The surface this binder covers is built from several helices and the loops beside them, and it mixes hydrophobic side chains with polar and positively charged ones. It belongs to a MarR family winged helix-turn-helix transcriptional regulator from Neptunomonas.

Target sequence: MTNTSTLSPIDERLCFALYSTSQAIIKKYKKSLAKLNMTYPQYLAYLVLSGQDSMIVKDLGQALYLDSATLTPLLKRMEQSGLVTRQRASDDERKVMISLTPKAKALHDDIATIQKEVACSTGLAPECFNALLTQLHDLNQQLRTPQADTTPCS

Starting minibinder, 89 residues: SEERERLEHFLRMDFLLREMIRAIDAGDEEAFYRYWRRFPEEGDDSTEELLMHISQLLRLPSGDKAGMFAVIRAMLVAFRAEMRRDFFQ

The predicted pose of the binder on its target:
Amino acid sequence: MTNTSTLSPIDERLCFALYSTSQAIIKKYKKSLAKLNMTYPQYLAYLVLSGQDSMIVKDLGQALYLDSATLTPLLKRMEQSGLVTRQRASDDERKVMISLTPKAKALHDDIATIQKEVACSTGLAPECFNALLTQLHDLNQQLRTPQADTTPCS
Amino acid sequence: SEERERLEHFLRMDFLLREMIRAIDAGDEEAFYRYWRRFPEEGDDSTEELLMHISQLLRLPSGDKAGMFAVIRAMLVAFRAEMRRDFFQ
Repeated sequence: MTNTSTLSPIDERLCFALYSTSQAIIKKYKKSLAKLNMTYPQYLAYLVLSGQDSMIVKDLGQALYLDSATLTPLLKRMEQSGLVTRQRASDDERKVMISLTPKAKALHDDIATIQKEVACSTGLAPECFNALLTQLHDLNQQLRTPQADTTPCS
Repeated sequence: SEERERLEHFLRMDFLLREMIRAIDAGDEEAFYRYWRRFPEEGDDSTEELLMHISQLLRLPSGDKAGMFAVIRAMLVAFRAEMRRDFFQ
């Protein structure tokens, strides 16, 4: 419908669609997480850590796509809230090990309930939810794979 | 005092957000990173989400830097507007 010389309207911008959808989902999480005195980024760190007994900060950063300089203040606040412990690794003082505390592990069922509530609030049937999630994972992998430079329009 | 510290924190955050937006508008990546580097230490629970999202975008191995910074700019503008509204409300 539009010619190639016009800018695509905002409702055709994938970046804005993803951005606004992410904001909406995060808002739903924030309401419930506030009852646990947990922020959404802290919740993401919690999830990665719950899958392992402990991990170095660098690996946690890789899982969350964050560098250590960004992640360290987040982890300090989680430590102050009693959610994690930070210890230098015995084999390398440069490695900082992060583990969930017993207090944090006790939140497991509350977190699982929040996950169910937010998933239901999307209104997506399970198969549609999983299909969308798979598409987003594939897109994310594609965007993080180095590409040949974009050639100018011919 | 507690009220004075809240004002000083607000002013530091507002300054950093403003200068990062200005740096993007000027196409000055070096200035952007200079102010961005200070942002994590000035943050608190309220800025963690913004910090996470921008940090993740900056780690993308992408050739479309202009598009990336346009999204970051939109995030900074929206957050700054909300932060100012909450502080003066």

The binder's third helix makes most of the initial contact, running from the target's T39 and R77, past P41 and L44, to the loop holding Y65 and L66. Each design alters the baseline, meaning the best sequence so far. All structures and effects of swaps described here are computer predictions, not measurements.

## Design 1: L51A

The binder's L51, in helix 3, rests against the target's T70. With alanine in its place, predicted binding is much stronger, and L51A enters the baseline.

A51 hardly reaches T70, but the binder's P40 and E41 now meet the target's T70 and P73, while the binder's D45 loses a salt bridge to R77. Removing bulk probably lets helix 2 settle against the target.

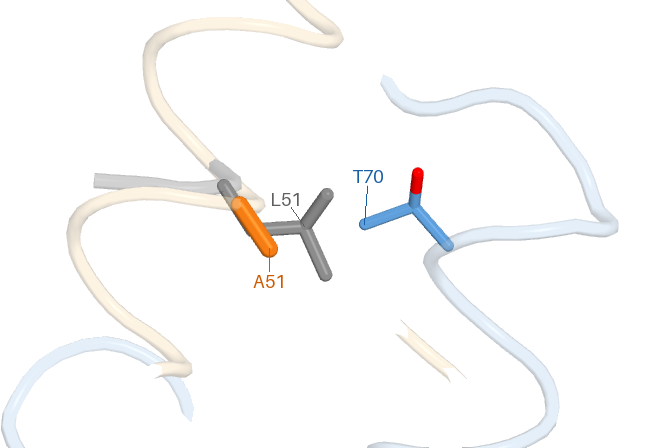
L51A beside the target's T70, with the old side chain gray, the new one orange and target residues blue. Here and below, any dashes link polar atoms that lie close in one sampled model; the text follows the consensus of the predictions, so the two can differ.

## Design 2: R59Q

R59, also in the binder's helix 3, lies along the target's Y65, L66 and D67. Changing it to glutamine ranks better, and the swap is kept.

Q59 still touches L66 and D67 and adds a hydrogen bond to the backbone of Y65. The arginine had no salt bridge to lose, and a shorter, neutral amide may fit this loop more easily.

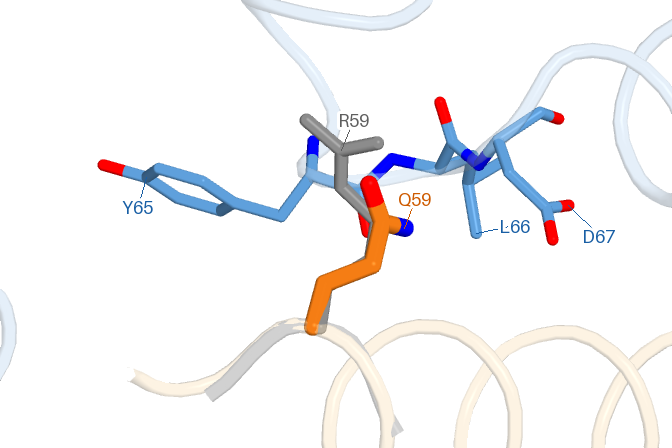
R59Q with the target's Y65, L66 and D67.

## Design 3: E49A and A51V

In helix 3, the binder's E49 forms a salt bridge with the target's K30 and touches P41, while A51 only grazes T70. Computed binding goes down when they become alanine and valine.

A49 retains only the P41 contact, and V51 gains nothing. The binder's S55 also loses its hydrogen bonds to the target's D67, and its M52 leaves the target's Y40. Either the missing charge or the added bulk could be responsible.

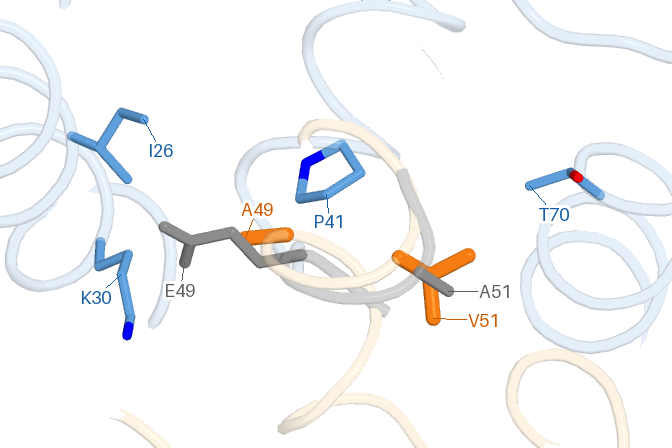
E49A and A51V with the target's I26, K30, P41 and T70.

## Design 4: E49K

This swap reverses the charge of the binder's E49, the partner of the target's K30. Predicted affinity decreases sharply.

K49 puts a positive charge close to K30, so an attraction has probably become a repulsion.

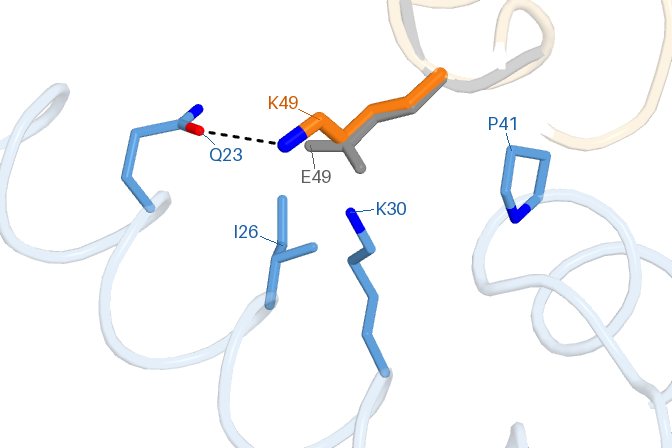
E49K among the target's Q23, I26, K30 and P41.

## Design 5: E49S and L60F

Serine replaces the binder's E49 opposite K30, and phenylalanine replaces L60, a loop residue lying against the target's R144. The pair ranks worse.

F60 reaches the target's L143 as well as R144, but S49 touches only P41. Hydrogen bonds from the binder's G43, D45 and S55 disappear too. The lost salt bridge is a plausible cause, though the two swaps cannot be separated.

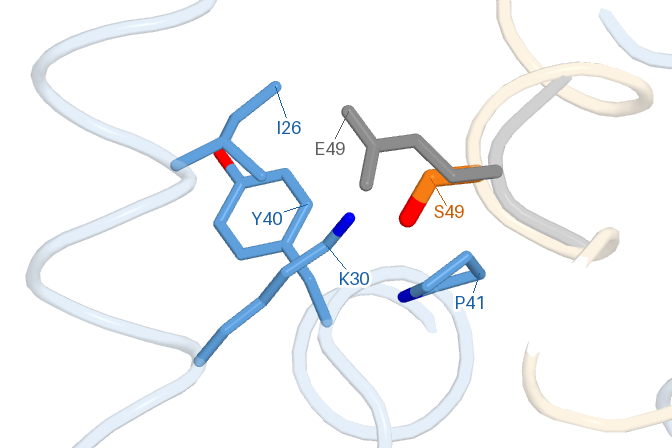
E49S with the target's I26, K30, Y40 and P41.

## Design 6: P40A

The binder's P40, in helix 2, sits against the target's T70. The predicted effect of alanine here is negative.

A40 merely brushes the target's A69, T70, P73 and R77, and the binder's Q59 loses its hydrogen bond to Y65. Proline's compact ring seems to supply a fit that a methyl group cannot.

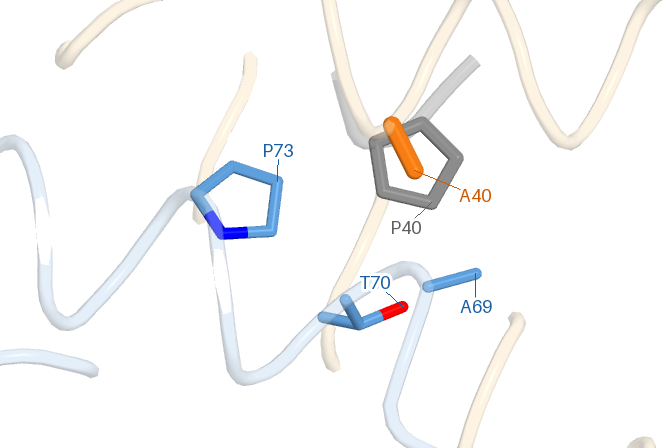
P40A near the target's A69, T70 and P73.

## Design 7: W36R

W36, in the binder's helix 2, makes only marginal contact with the target's T70. Arginine leaves predicted binding about the same, and the baseline stands.

R36 forms a salt bridge with the target's D67 and a hydrogen bond with T70, while the binder's S55 loses its own bond to T70. The gains may be offset by that loss and by the cost of taking charged groups out of water.

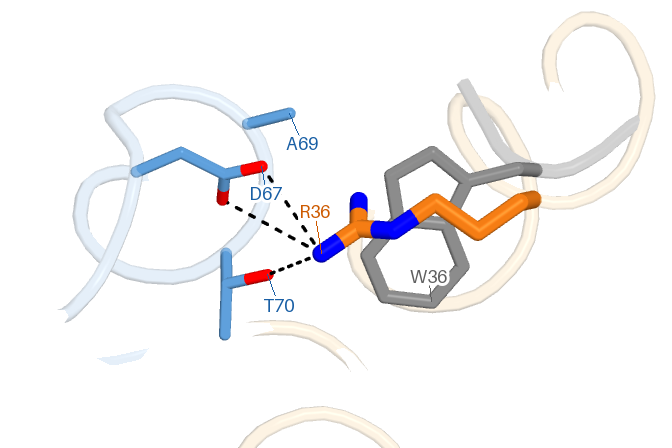
W36R with the target's D67, A69 and T70.

## Design 8: G43A

G43, in the loop between the binder's helices 2 and 3, hydrogen bonds through its backbone to the target's R77. On adding a methyl group, computed binding goes down steeply.

The bond to R77 is gone, as are those from the binder's D45 and E48 to the target's Q42, and from Q59 to Y65. Glycine can adopt backbone angles that strain other residues, and this loop probably needs that freedom.

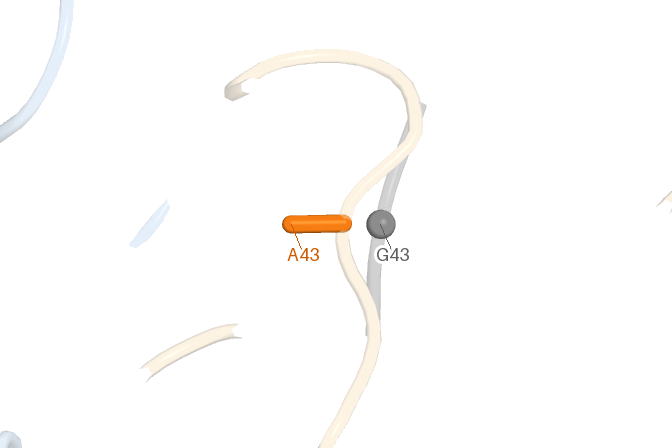
G43A, with no target residue close enough to be drawn.

## Design 9: E41K and E48Q

The binder's E41, in helix 2, skims the target's P73 and R77. E48, in helix 3, forms a salt bridge with R77, hydrogen bonds to T39 and Q42, and lies against P41 and L74. With lysine and glutamine in their respective places, the design ranks far worse.

No reliable binding arrangement emerges, so new contacts cannot be read. Both swaps remove negative charge near R77, which may explain the drop.

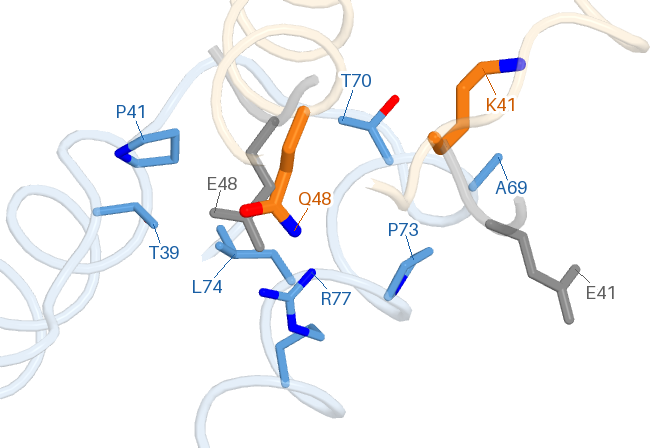
E41K and E48Q with the target's T39, P41, P73, L74 and R77.

## Design 10: E48R

Here the binder's E48 alone changes, trading its carboxylate beside the target's T39, Q42 and R77 for arginine. Predicted binding is much weaker.

The placement of the binder is again uncertain. A longer, positive side chain would be expected to repel R77, and it cannot accept the hydrogen bonds that glutamate can.

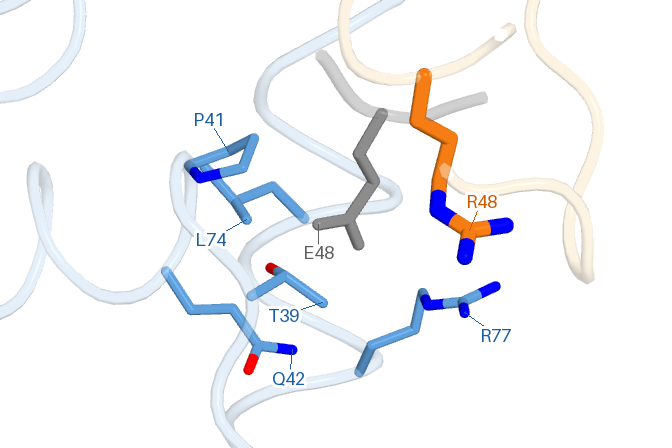
E48R with the target's T39, P41, Q42, L74 and R77.

## Design 11: E48L and Q59N

Leucine replaces the binder's E48 in its polar network, and asparagine shortens Q59, which bonds to the backbone of the target's Y65. Predicted affinity decreases.

L48 touches the target's P73 and R77 but makes no polar bonds. N59 touches Y65 and hydrogen bonds to R144, and the binder's W36 gains a bond to D67. These new contacts may partly compensate for the lost network, but neither swap is tested alone.

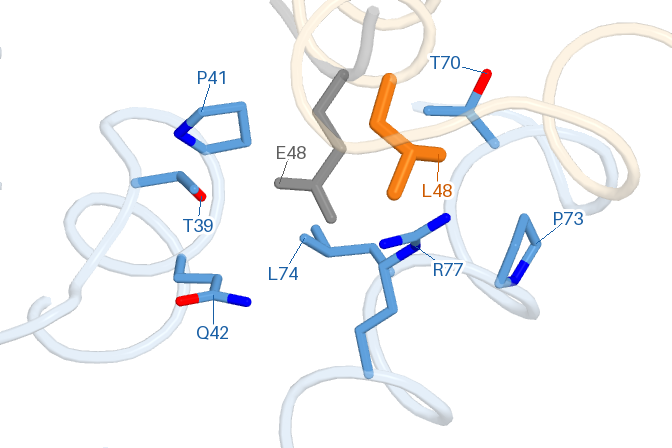
E48L with the target's T39, Q42, P73 and R77.

## Design 12: E49Q

Glutamine keeps the shape of the binder's E49 but removes the charge that pairs with the target's K30. The predicted effect is negative.

Q49 has only faint contact with the target's Q23, I26, K30 and P41. Because the size is nearly unchanged, this result points to the charge itself.

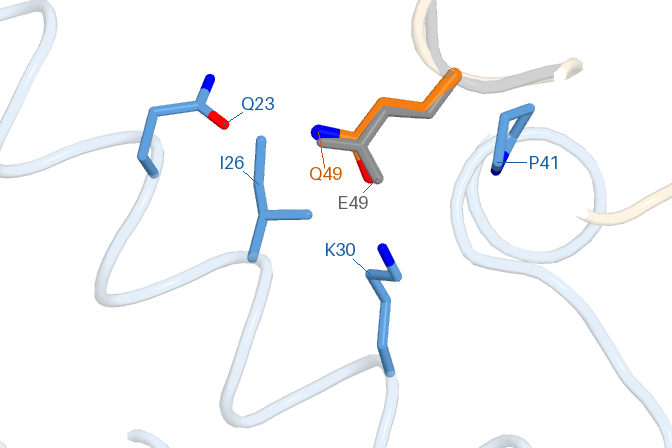
E49Q among the target's Q23, I26, K30 and P41.

## Design 13: P40W

The binder's P40, against the target's T70, becomes a bulky tryptophan. This design ranks worse.

W40 covers the target's A69, T70 and P73, and the binder's D45 regains its salt bridge to R77. However, the binder's S55 and Q59 lose their hydrogen bonds to D67 and Y65. The large ring may nudge helix 3 away from that target loop.

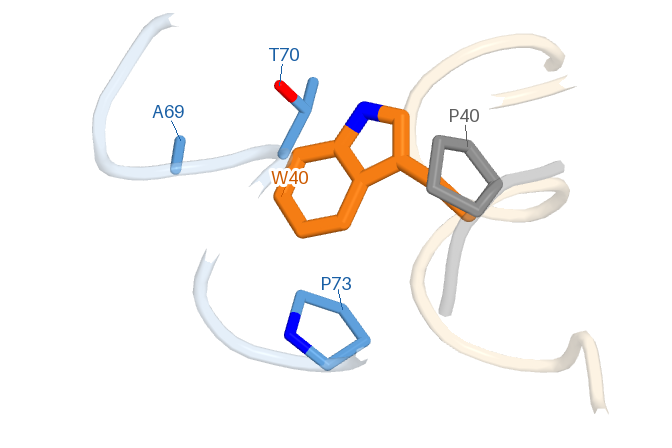
P40W against the target's A69, T70 and P73.

## Design 14: D45Y and E48D

The binder's D45, in helix 3, touches the target's T39 and hydrogen bonds to Q42, while E48 links both to R77. Tyrosine and aspartate, respectively, send computed binding far down.

Y45 stays on T39 and bonds to the target's S81. D48 preserves the links to T39 and R77 but misses Q42 and L74. Both bonds to Q42 are thus lost, suggesting that charge alone is insufficient, although the tyrosine may share the blame.

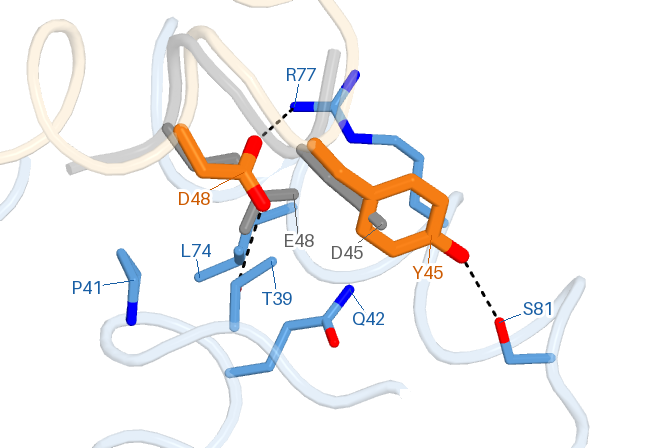
D45Y and E48D with the target's T39, Q42, L74, R77 and S81.

## Design 15: M52G

M52, in the binder's helix 3, nestles among the target's Y40, P41, L44 and L66. Replacing it with glycine greatly decreases predicted affinity.

G52 scarcely touches L66 and T70, and the binder's E49 and Q56 lose contact with the target's P41 and L66. The swap probably leaves a hydrophobic patch uncovered, and glycine may also loosen the helix.

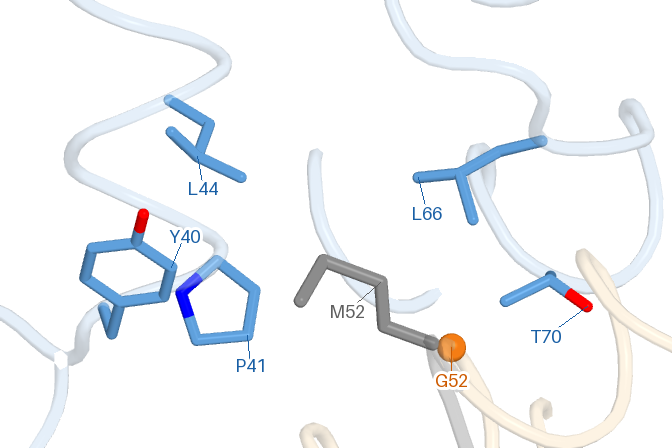
M52G with the target's Y40, P41, L44, L66 and T70.

## Design 16: E49F

An aromatic ring takes the place of the binder's E49, which pairs with the target's K30 and touches P41. Predicted binding is weaker.

F49 spreads across the target's I26, K30, Y40 and P41. This broader nonpolar contact apparently does not repay the lost salt bridge.

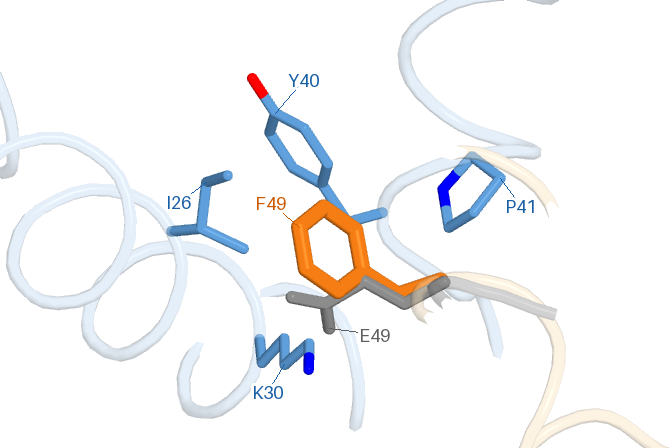
F49, from the swap E49F, against the target's I26, K30, Y40 and P41.

## Design 17: E48N and Q59L

Asparagine replaces the binder's E48 at the target's T39, Q42 and R77, and leucine replaces Q59 at the Y65 loop. The predicted effect is strongly negative.

The complex is too uncertain for contacts to be assigned. N48 lacks glutamate's charge and reach, and L59 cannot hydrogen bond through its side chain, so either could contribute.

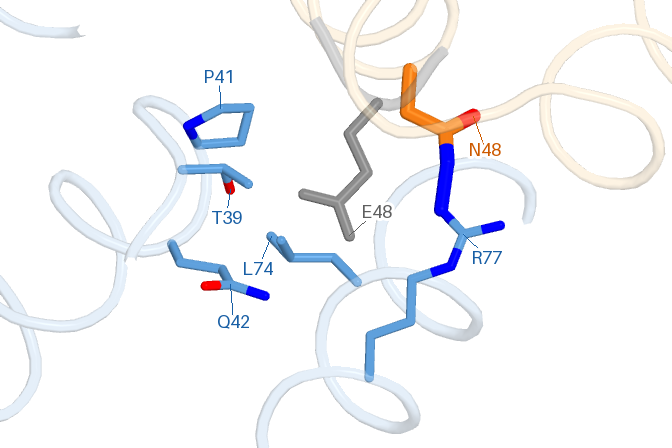
E48N with the target's T39, P41, Q42, L74 and R77.

## Design 18: H9F and W36Y

H9, in the binder's helix 1, has no consistent contact with the target, and W36 only grazes the target's T70. With phenylalanine and tyrosine, respectively, computed binding goes up, and both swaps join the baseline.

F9 likewise makes no lasting contact. Y36 lies against the target's D67 and hydrogen bonds to D67 and T70. The binder's P40 gains a backbone bond to R77, and its E41 a salt bridge to K76, while S55 and Q59 lose their bonds to T70 and Y65. Tyrosine's hydroxyl may help seat helix 2, but an indirect contribution from F9 cannot be excluded.

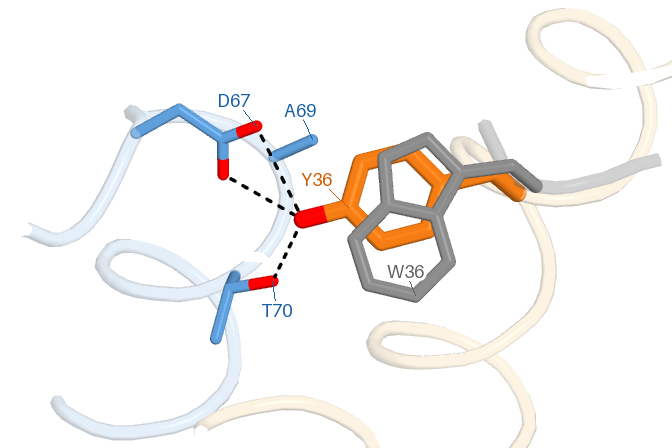
W36Y with the target's D67, A69 and T70.

## What the target wants from a binder

The best design overall carries H9F, W36Y, L51A and R59Q. It ranks far better than the start, and its interface is predicted with confidence.

Final sequence: SEERERLEFFLRMDFLLREMIRAIDAGDEEAFYRYYRRFPEEGDDSTEELAMHISQLLQLPSGDKAGMFAVIRAMLVAFRAEMRRDFFQ

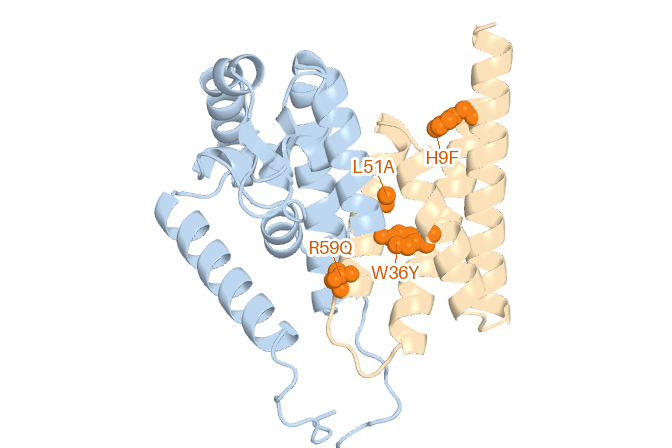
The whole final complex, with the target pale blue, the binder pale orange and the side chains that differ from the start as orange spheres.

The predictions favor two glutamates and a hydrophobic side chain on the binder's helix 3. E48 has the charge and length to engage the target's T39, Q42 and R77 together, E49 pairs with K30, and M52 covers the target's Y40, P41, L44 and L66. Every design that replaces one of these ranks worse.

Around this core, they favor glycine at binder position 43, proline at 40, a small residue at 51 and glutamine over arginine at 59. Tyrosine at 36 suits the target's D67 and T70, though its benefit is seen only together with H9F.

The changes to avoid, according to the predictions, are positive charge facing the target's K30 or R77, stripping the side chain from binder position 52, adding one at 43, and bulk at 40 or 51, where the binder approaches T70.